The binder covers a patch of strands and adjoining loops on the subtilin biosynthesis sensor protein SpaK from Lachnospiraceae. This surface offers an exposed strand edge, aromatic and aliphatic side chains to pack against, and several acidic groups.

The target sequence, which may be one domain of the protein: MGYRTVDEWGSFEFQNADVEAIRKERGHWYLELGYVTILPDNSCNRDIRKMGTNELTLQLQHVQVDEILEEGFKLYDADGNFTKSVDDRVLLSEEYDAWMEDMVGGAVYQILRKDTGDEALPYQYEIYLDANDRTYLAKVSAKHDVETWERFMNRHSE

The starting design, a 65-residue minibinder: MELEVHVGRDDDGDLVIRVYDPETQRSVSIRLPAERHVPEPSREFIERKVRRVLGRPDVTVELIQ

The two are predicted to dock like this:
């Protein structure tokens, strides 16, 4: 038995966390993340400082995948002249399972949560992952974010 | 080798990563959509993006003002 928080997305720093797995089960997504930071305002963190955990599961409940894309870019020369554009590539829904496997070994760039105003799926999560030399954005709507971990680990500040 | 990189925003708010290669004395700019990027992306993100976009996996970046 470890620690559990619900809808406390904002009390974690997910940046640079390792992606150990992304699993889907009964409409829920489970992101297994390595080296997540837990902020002092987290309801389970009784310390006055940031703490860590080596392994954390971020469960998103009742996921509706709104879009998954590979981020493109635009290039310009020194004079500001456009030289090249690579468009975003929107994944087909048939690619989602393979994409989840492909993200293993990548890292979290950021995870943002936005309110949708919909009571059924009140949150949209923007999950930015760096994997295989690509940046991916998954926009998924969900009912809750649920965070579970076993132990706090000390962070050496400074 | 280390590339000199300035990170800023254009008038539309898009993230602009300006890369200068001191060995070739050439510059390029990478633009990414405004709504997807934090105000101050990490050096590690910038480095990965530069490596990927320029096809130069062994470079490092120095962020300059």
């Amino acid at each position: 038995m470890g620690y559990r928080t619900v809808d406390e997305w904002g009390s974690f720093e997910f940046q640079n966390a390792d992606v150990e797995a992304i699993r889907k089960e009964r409409g829920h997504w489970y992101l297994e993340l390595g080296y997540v930071t837990i902020l002092p305002d987290n309801s389970c963190n009784r310390d006055i400082r940031k703490m860590g955990t080596n392994e954390l599961t971020l469960q998103l409940q009742h996921v509706q995948v709104d879009e998954i894309l590979e981020e493109g870019f635009k290039l310009y020369d020194a004079d500001g002249n456009f030289t090249k554009s690579v468009d975003d590539r929107v994944l087909l829904s048939e690619e989602y399972d393979a994409w989840m496997e492909d993200m293993v070994g990548g890292a979290v760039y950021q995870i943002l949560r936005k309110d949708t105003g919909d009571e059924a799926l009140p949150y949209q999560y923007e999950i930015y992952l760096d994997a295989n030399d690509r940046t991916y954005l998954a926009k998924v709507s969900a009912k809750h974010d649920v965070e579970t971990w076993e132990r706090f680990m000390n962070r050496h500040s400074e | 080798m280390e590339l000199e990189v300035h990170v800023g925003r254009d008038d539309d708010g898009d993230l602009v990563i300006r890369v200068y290669d001191p060995e070739t004395q050439r510059s390029v700019s990478i633009r990414l959509p405004a709504e997807r990027h934090v105000p101050e992306p990490s050096r590690e993100f910038i480095e990965r993006k530069v490596r990927r976009v320029l096809g130069r996996p062994d470079v490092t970046v120095e962020l300059i003002q």

The binder meets the target with its third strand, the loop that follows, and its helix. All structures and binding outcomes described here are computational predictions, not measurements. Each mutant is made from and compared with the template, meaning the best design so far, which at first is the starting design. Mutations are always in the binder.

Q: In the binder's loop, Arg36 forms salt bridges with target Glu71 and Asp88, and His37 hydrogen-bonds to target Glu71 and Tyr109. In the helix, Val53 rests against target Phe73 and Leu75. What follows from glutamine in place of Arg36, lysine in place of His37 and aspartate in place of Val53?

A: The calculation strongly disfavors this mutant and cannot place it reliably on the target. Lost salt bridges and a charge facing a hydrophobic patch are both plausible costs, but their shares cannot be separated.

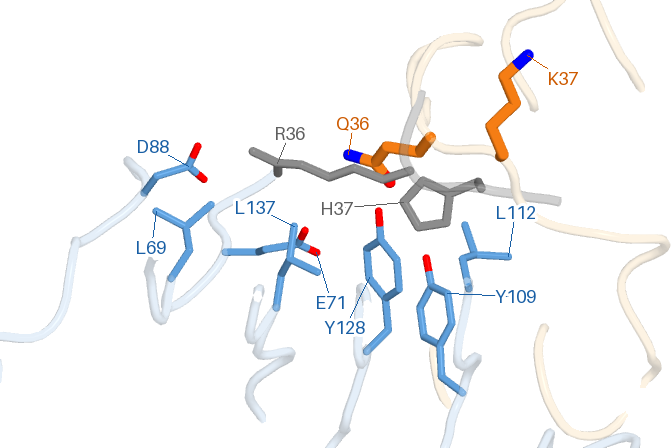
Glutamine in place of Arg36 and lysine in place of His37 near target Glu71, Asp88 and Tyr109, with old side chains gray, new ones orange and target residues blue. The close-ups each come from a single predicted structure, whose polar contacts are dashed; the discussion ignores those that don't recur across predictions.

Q: Besides its salt bridges, Arg36 lies against target Tyr128 and makes backbone hydrogen bonds with target Gln110 and Tyr128. How does asparagine in place of Arg36 fare alone?

A: It gives a poorer predicted binder, with no dependable bound arrangement. Asparagine is short and neutral, so it probably cannot replace a long, positive side chain that reaches both acids.

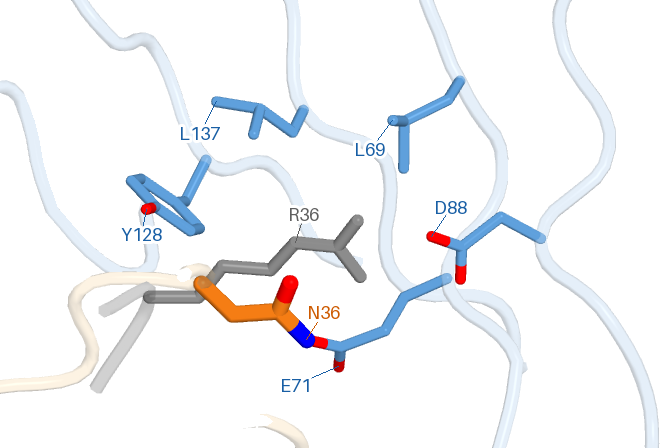
Asparagine in place of Arg36, overlaid on the template's pose, near target Glu71, Asp88 and Tyr128.

Q: Strand residue Arg31 pairs its backbone with target Lys74 and leans on target Tyr76, while Glu44 in the helix has no lasting contact. What about valine in place of Arg31, histidine in place of the salt-bridging Arg36, and arginine in place of Glu44?

A: This combination is disfavored by the calculation, and its position on the target is uncertain. Histidine is shorter than arginine and mostly uncharged, so position 36 is again a suspect, although the other mutations may contribute.

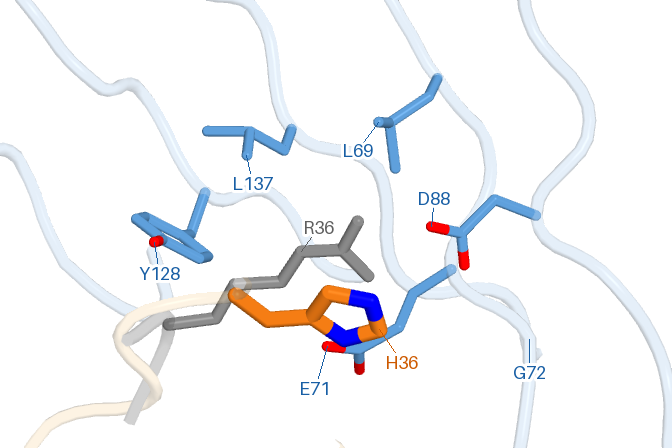
Histidine in place of Arg36, overlaid on the template's pose, near target Glu71, Asp88 and Tyr128.

Q: Helix residue Phe45 sits against target Tyr109. What does glutamine in place of Phe45 do?

A: Predicted binding is about the same, and the template stays. Gln45 still touches the tyrosine, though Arg36 loses its backbone hydrogen bond with target Gln110. An aromatic ring seems unnecessary here, perhaps because glutamine is long enough to offer similar packing.

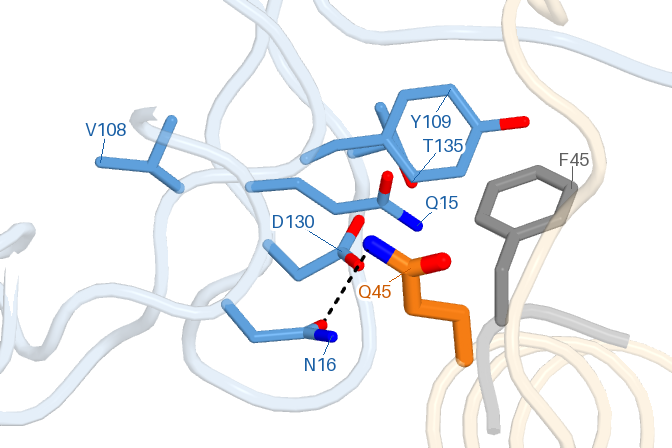
Glutamine in place of Phe45, near target Tyr109 and Asp130.

Q: Loop residue Pro33 only grazes target Glu71, and His37 hydrogen-bonds to target Glu71 and Tyr109. Helix residue Arg52 forms a salt bridge with target Glu70, hydrogen-bonds to the backbone of target Asp133, and lies against the similarly charged target Arg134. What results from histidine in place of Pro33, lysine in place of His37 and phenylalanine in place of Arg52?

A: The result is a far poorer predicted binder whose placement is unresolved. Phenylalanine removes a possible repulsion but cannot form a salt bridge, and lysine may miss histidine's hydrogen-bond geometry. No single mutation can be blamed.

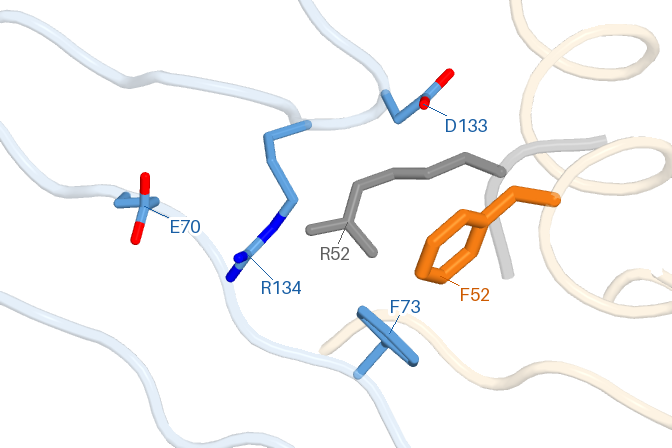
Phenylalanine in place of Arg52, near target Glu70, Phe73, Asp133 and Arg134.

Q: Ser29 in the binder's strand pairs backbone to backbone with target Tyr76. How does asparagine in place of Ser29 compare?

A: The calculation has no real preference, so serine stays. Asn29 keeps the pairing, touches the tyrosine and hydrogen-bonds to the backbone of target Asp77, while binder Ser27 loses its backbone bond to target Ala78. The gains and the loss may cancel.

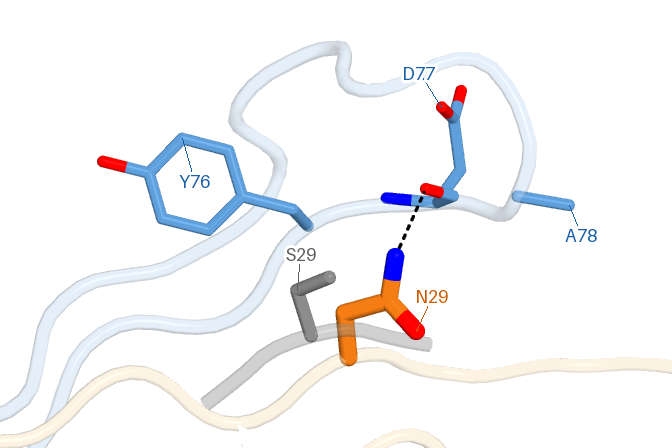
Asparagine in place of Ser29, near target Tyr76, Asp77 and Ala78.

Q: Arg31 meets target Lys74 through its backbone and also contacts target Tyr76. What is the effect of alanine in place of Arg31?

A: This mutant is favored by the calculation and becomes the template. Ala31 keeps both interactions, so the contacts do not explain the gain. They do show that the modelled strand pairing needs no long side chain here.

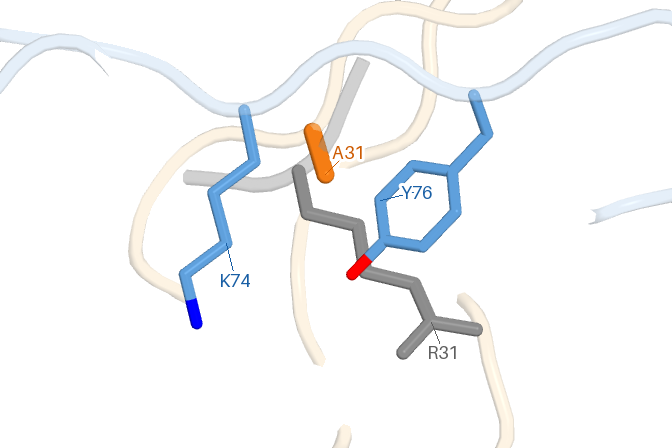
Alanine in place of Arg31, beside target Lys74 and Tyr76.

Q: Strand residue Leu32 rests on target Phe73, and His37 bonds to target Glu71 and Tyr109. Arg52 pairs with target Glu70 and touches target Phe73, Asp133 and Arg134. What happens with glycine in place of Leu32, tyrosine in place of His37 and glutamine in place of Arg52?

A: The mutant is heavily disfavored by the calculation, and no trustworthy complex emerges. Glycine removes hydrophobic packing and can loosen a strand, tyrosine is bulkier than histidine, and glutamine lacks arginine's charge. Any of these could contribute.

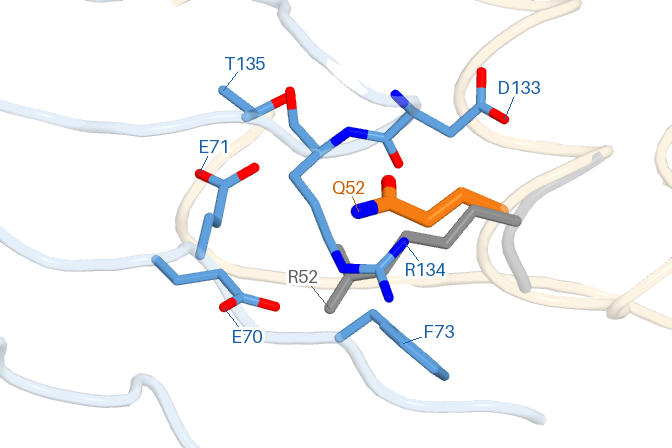
Glutamine in place of Arg52, overlaid on the template's pose, near target Glu70, Phe73 and Arg134.

Q: Loop residue Pro39 has no steady partner, helix residue Arg48 now only brushes target Asp130 and Asp133, and Val53 contacts target Phe73 and Leu75. What comes of valine in place of Pro39, alanine in place of Arg48 and alanine in place of Val53?

A: Together they make a better predicted binder, and all three enter the template. Val39 settles against target Gln15 and Tyr109, with a backbone hydrogen bond to the latter. Ala48 touches target Asp133, as binder Arg51 now does, and Ala53 touches target Phe73, joined by binder Ile30. The new loop contacts may help, or smaller helix side chains may allow a closer fit, but the credit belongs to the set.

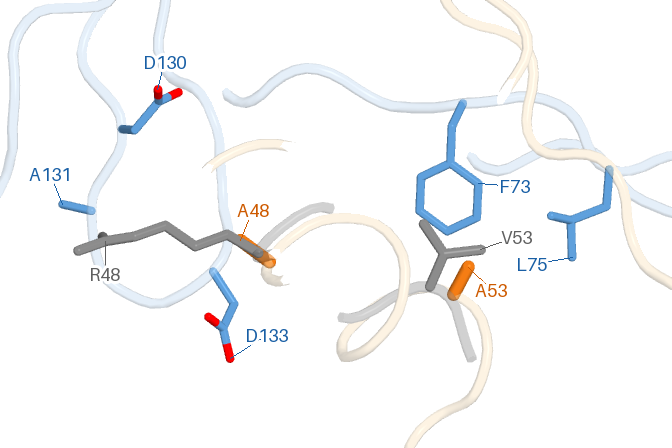
Alanine in place of Val53 and of Arg48, near target Phe73, Leu75, Asp130 and Asp133.

Q: Strand residue Val28 scarcely reaches target Leu75 and Tyr76, while Arg36 still bridges target Glu71 and Asp88. How do tryptophan in place of Val28 and glutamate in place of Arg36 fare?

A: The calculation disfavors the pair by a wide margin. Trp28 reaches target Leu75, but binder Ile30 loses that contact and Ala31 loses its packing against target Tyr76. Glu36 puts a negative charge beside both target acids. Repulsion is a likely cause, consistent with the earlier mutants at position 36, though tryptophan may add to the cost.

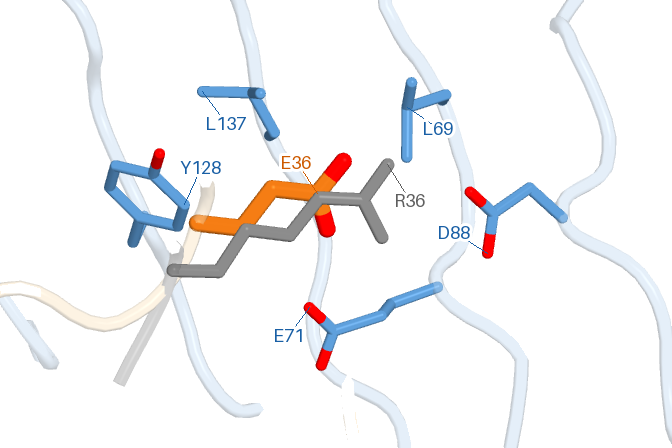
Glutamate in place of Arg36, near target Glu71, Asp88 and Tyr128.

Q: Ile64, near the binder's C-terminus, makes no persistent target contact. What does leucine in place of Ile64 do?

A: The prediction is essentially unchanged, and isoleucine is retained. Leu64 also finds no partner, so this is a conservative exchange away from the interface.

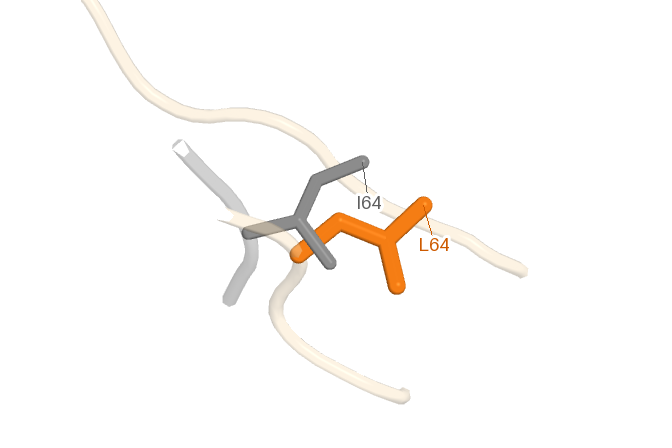
Leucine in place of Ile64, with no target residue near enough to draw.

Q: Strand residue Gln25 has no steady contact, Ser27 touches target Ala78, and Phe45 lies against target Tyr109 and Asp130. What about glycine in place of Gln25, alanine in place of Ser27 and glutamine in place of Phe45?

A: The mutant is neither favored nor disfavored, so the template stands. Ala27 pairs its backbone with target Ala78, Gln45 stays on target Tyr109 and hydrogen-bonds to target Asp130, and binder Arg51 gains a salt bridge with target Asp133. Extra polar contacts need not improve predicted binding, possibly because they replace bonds to water.

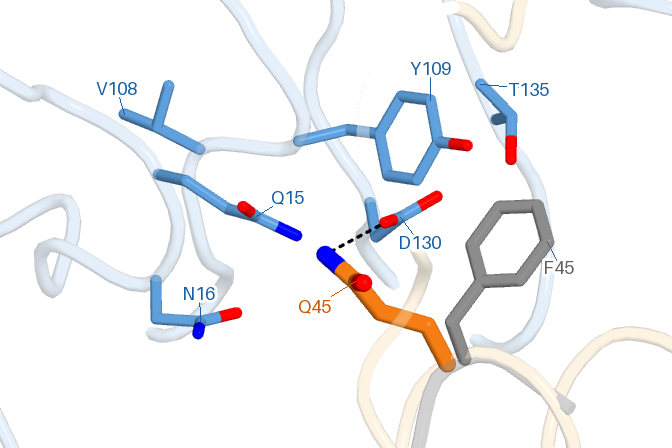
Glutamine in place of Phe45, near target Tyr109, Asp130 and Thr135.

Q: Ser27 sits against target Ala78, and Val28 only skims target Leu75 and Tyr76. What follows from alanine in place of Ser27 and phenylalanine in place of Val28?

A: The calculation favors this mutant, which becomes the template. Ala27 stays against target Ala78, and Phe28 packs against target Leu75. Elsewhere, Arg51 gains the salt bridge with target Asp133 and His37 gains packing against target Tyr109, while Val39 loses its hydrogen bond to that tyrosine. Phenylalanine's greater hydrophobic reach is a plausible reason, but it is not tested alone, and tryptophan makes the same contact in a disfavored mutant.

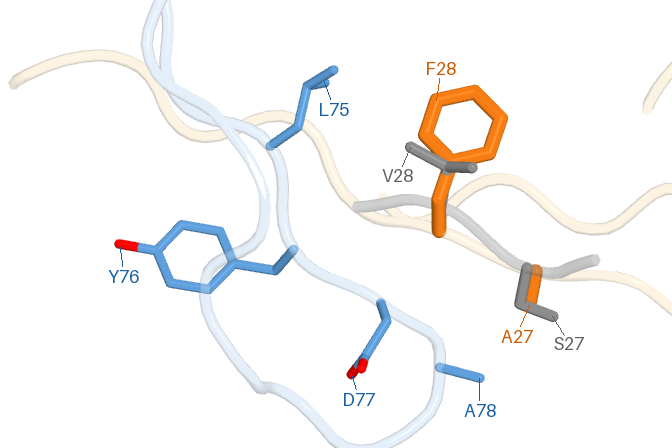
Alanine in place of Ser27 and phenylalanine in place of Val28, near target Leu75, Tyr76 and Ala78.

Q: Ala48 in the helix touches target Asp133. How does arginine in place of Ala48, a return to the starting residue, compare?

A: It yields a poorer predicted binder, so alanine stays. Arg48 packs against target Asp130 and forms a salt bridge with it, but Arg51 loses its bridge to target Asp133. The arginines, about a helical turn apart, may crowd or repel each other. This single mutation shows that the calculation prefers alanine here in this template.

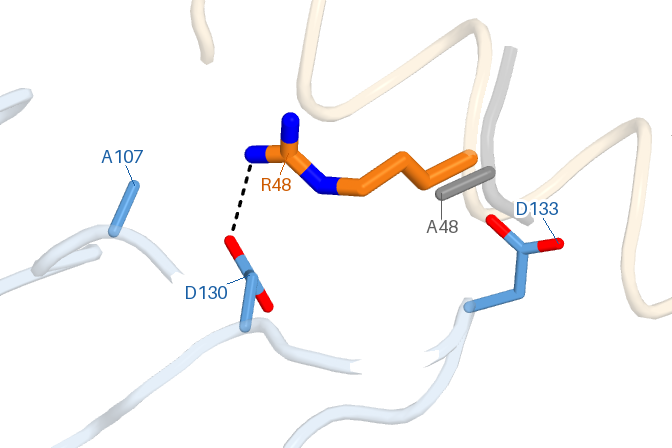
Arginine in place of Ala48, near target Asp130 and Asp133.

Q: Just before the helix, Pro41 lightly brushes target Tyr109, and Ser42 hardly meets target Asn16. What is the effect of aspartate in place of Pro41 and leucine in place of Ser42?

A: The pair is strongly disfavored by the calculation. Leu42 reaches target Tyr109, but Asp41 has no steady partner. Binder Ala27, Glu40 and Ala48 lose contacts with target Ala78, Gln15 and Asp133, respectively. Such scattered losses suggest a shifted binder, perhaps because proline stiffens the loop and serine caps the helix.

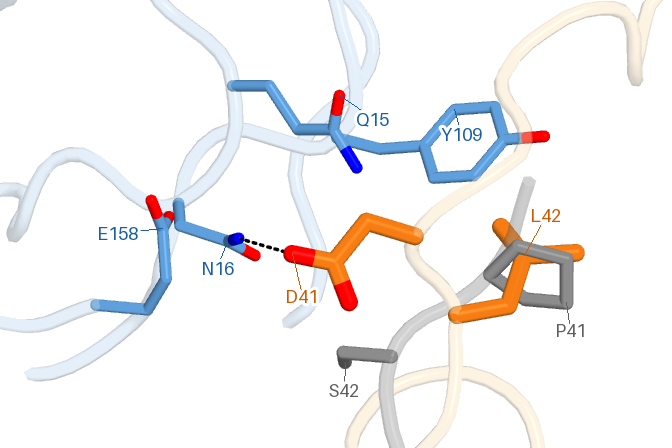
Aspartate in place of Pro41 and leucine in place of Ser42, near target Gln15, Asn16 and Tyr109.

Q: Leu32 from the strand and Ala53 from the helix both rest on target Phe73. What happens with arginine in place of Leu32 and phenylalanine in place of Ala53?

A: This is a far poorer predicted binder, with no reliable placement, and the template is kept. A charge in a hydrophobic cluster, a large ring in a small space, or both may be responsible.

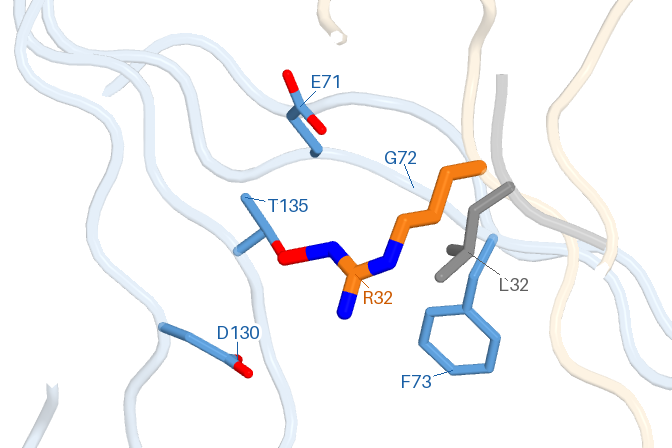
Arginine in place of Leu32, near target Glu71, Phe73 and Asp130.

The best design overall carries Ala27, Phe28, Ala31, Val39, Ala48 and Ala53. It is a far better predicted binder than the starting design, and its interface is modelled with confidence.

Its sequence: MELEVHVGRDDDGDLVIRVYDPETQRAFSIALPAERHVVEPSREFIEAKVRRALGRPDVTVELIQ

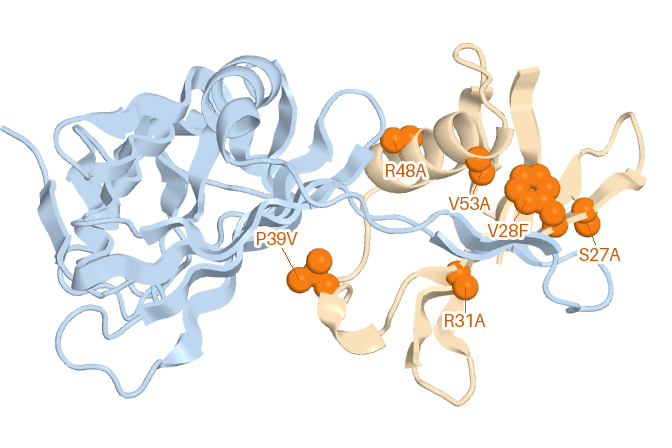
The final complex, with the target pale blue, the binder pale orange and side chains that differ from the start as orange spheres.

The predictions favor a binder strand that pairs through positions 29 and 31 with the backbone of target Tyr76 and Lys74, with alanine preferred to arginine at 31. They also favor nonpolar cover for target Phe73 and Leu75, supplied by binder Phe28, Ile30, Leu32 and a small Ala53.

Facing the target's acids, the models favor well-placed positive charges. Binder Arg36, bridging target Glu71 and Asp88, has the clearest support. Binder Lys49, Arg51 and Arg52 pair with target Glu71, Asp133 and Glu70, respectively. Binder His37, Val39 and Phe45 gather around target Tyr109, and position 45 accepts glutamine too.

The calculations argue against a short neutral residue at binder position 36 and arginine at 48. On the less certain evidence of combined mutations, they also discourage an acid at 36, charge at 32 or 53, glycine at 32, a large ring at 53, and replacing His37, Arg52 or the Pro41 and Ser42 pair.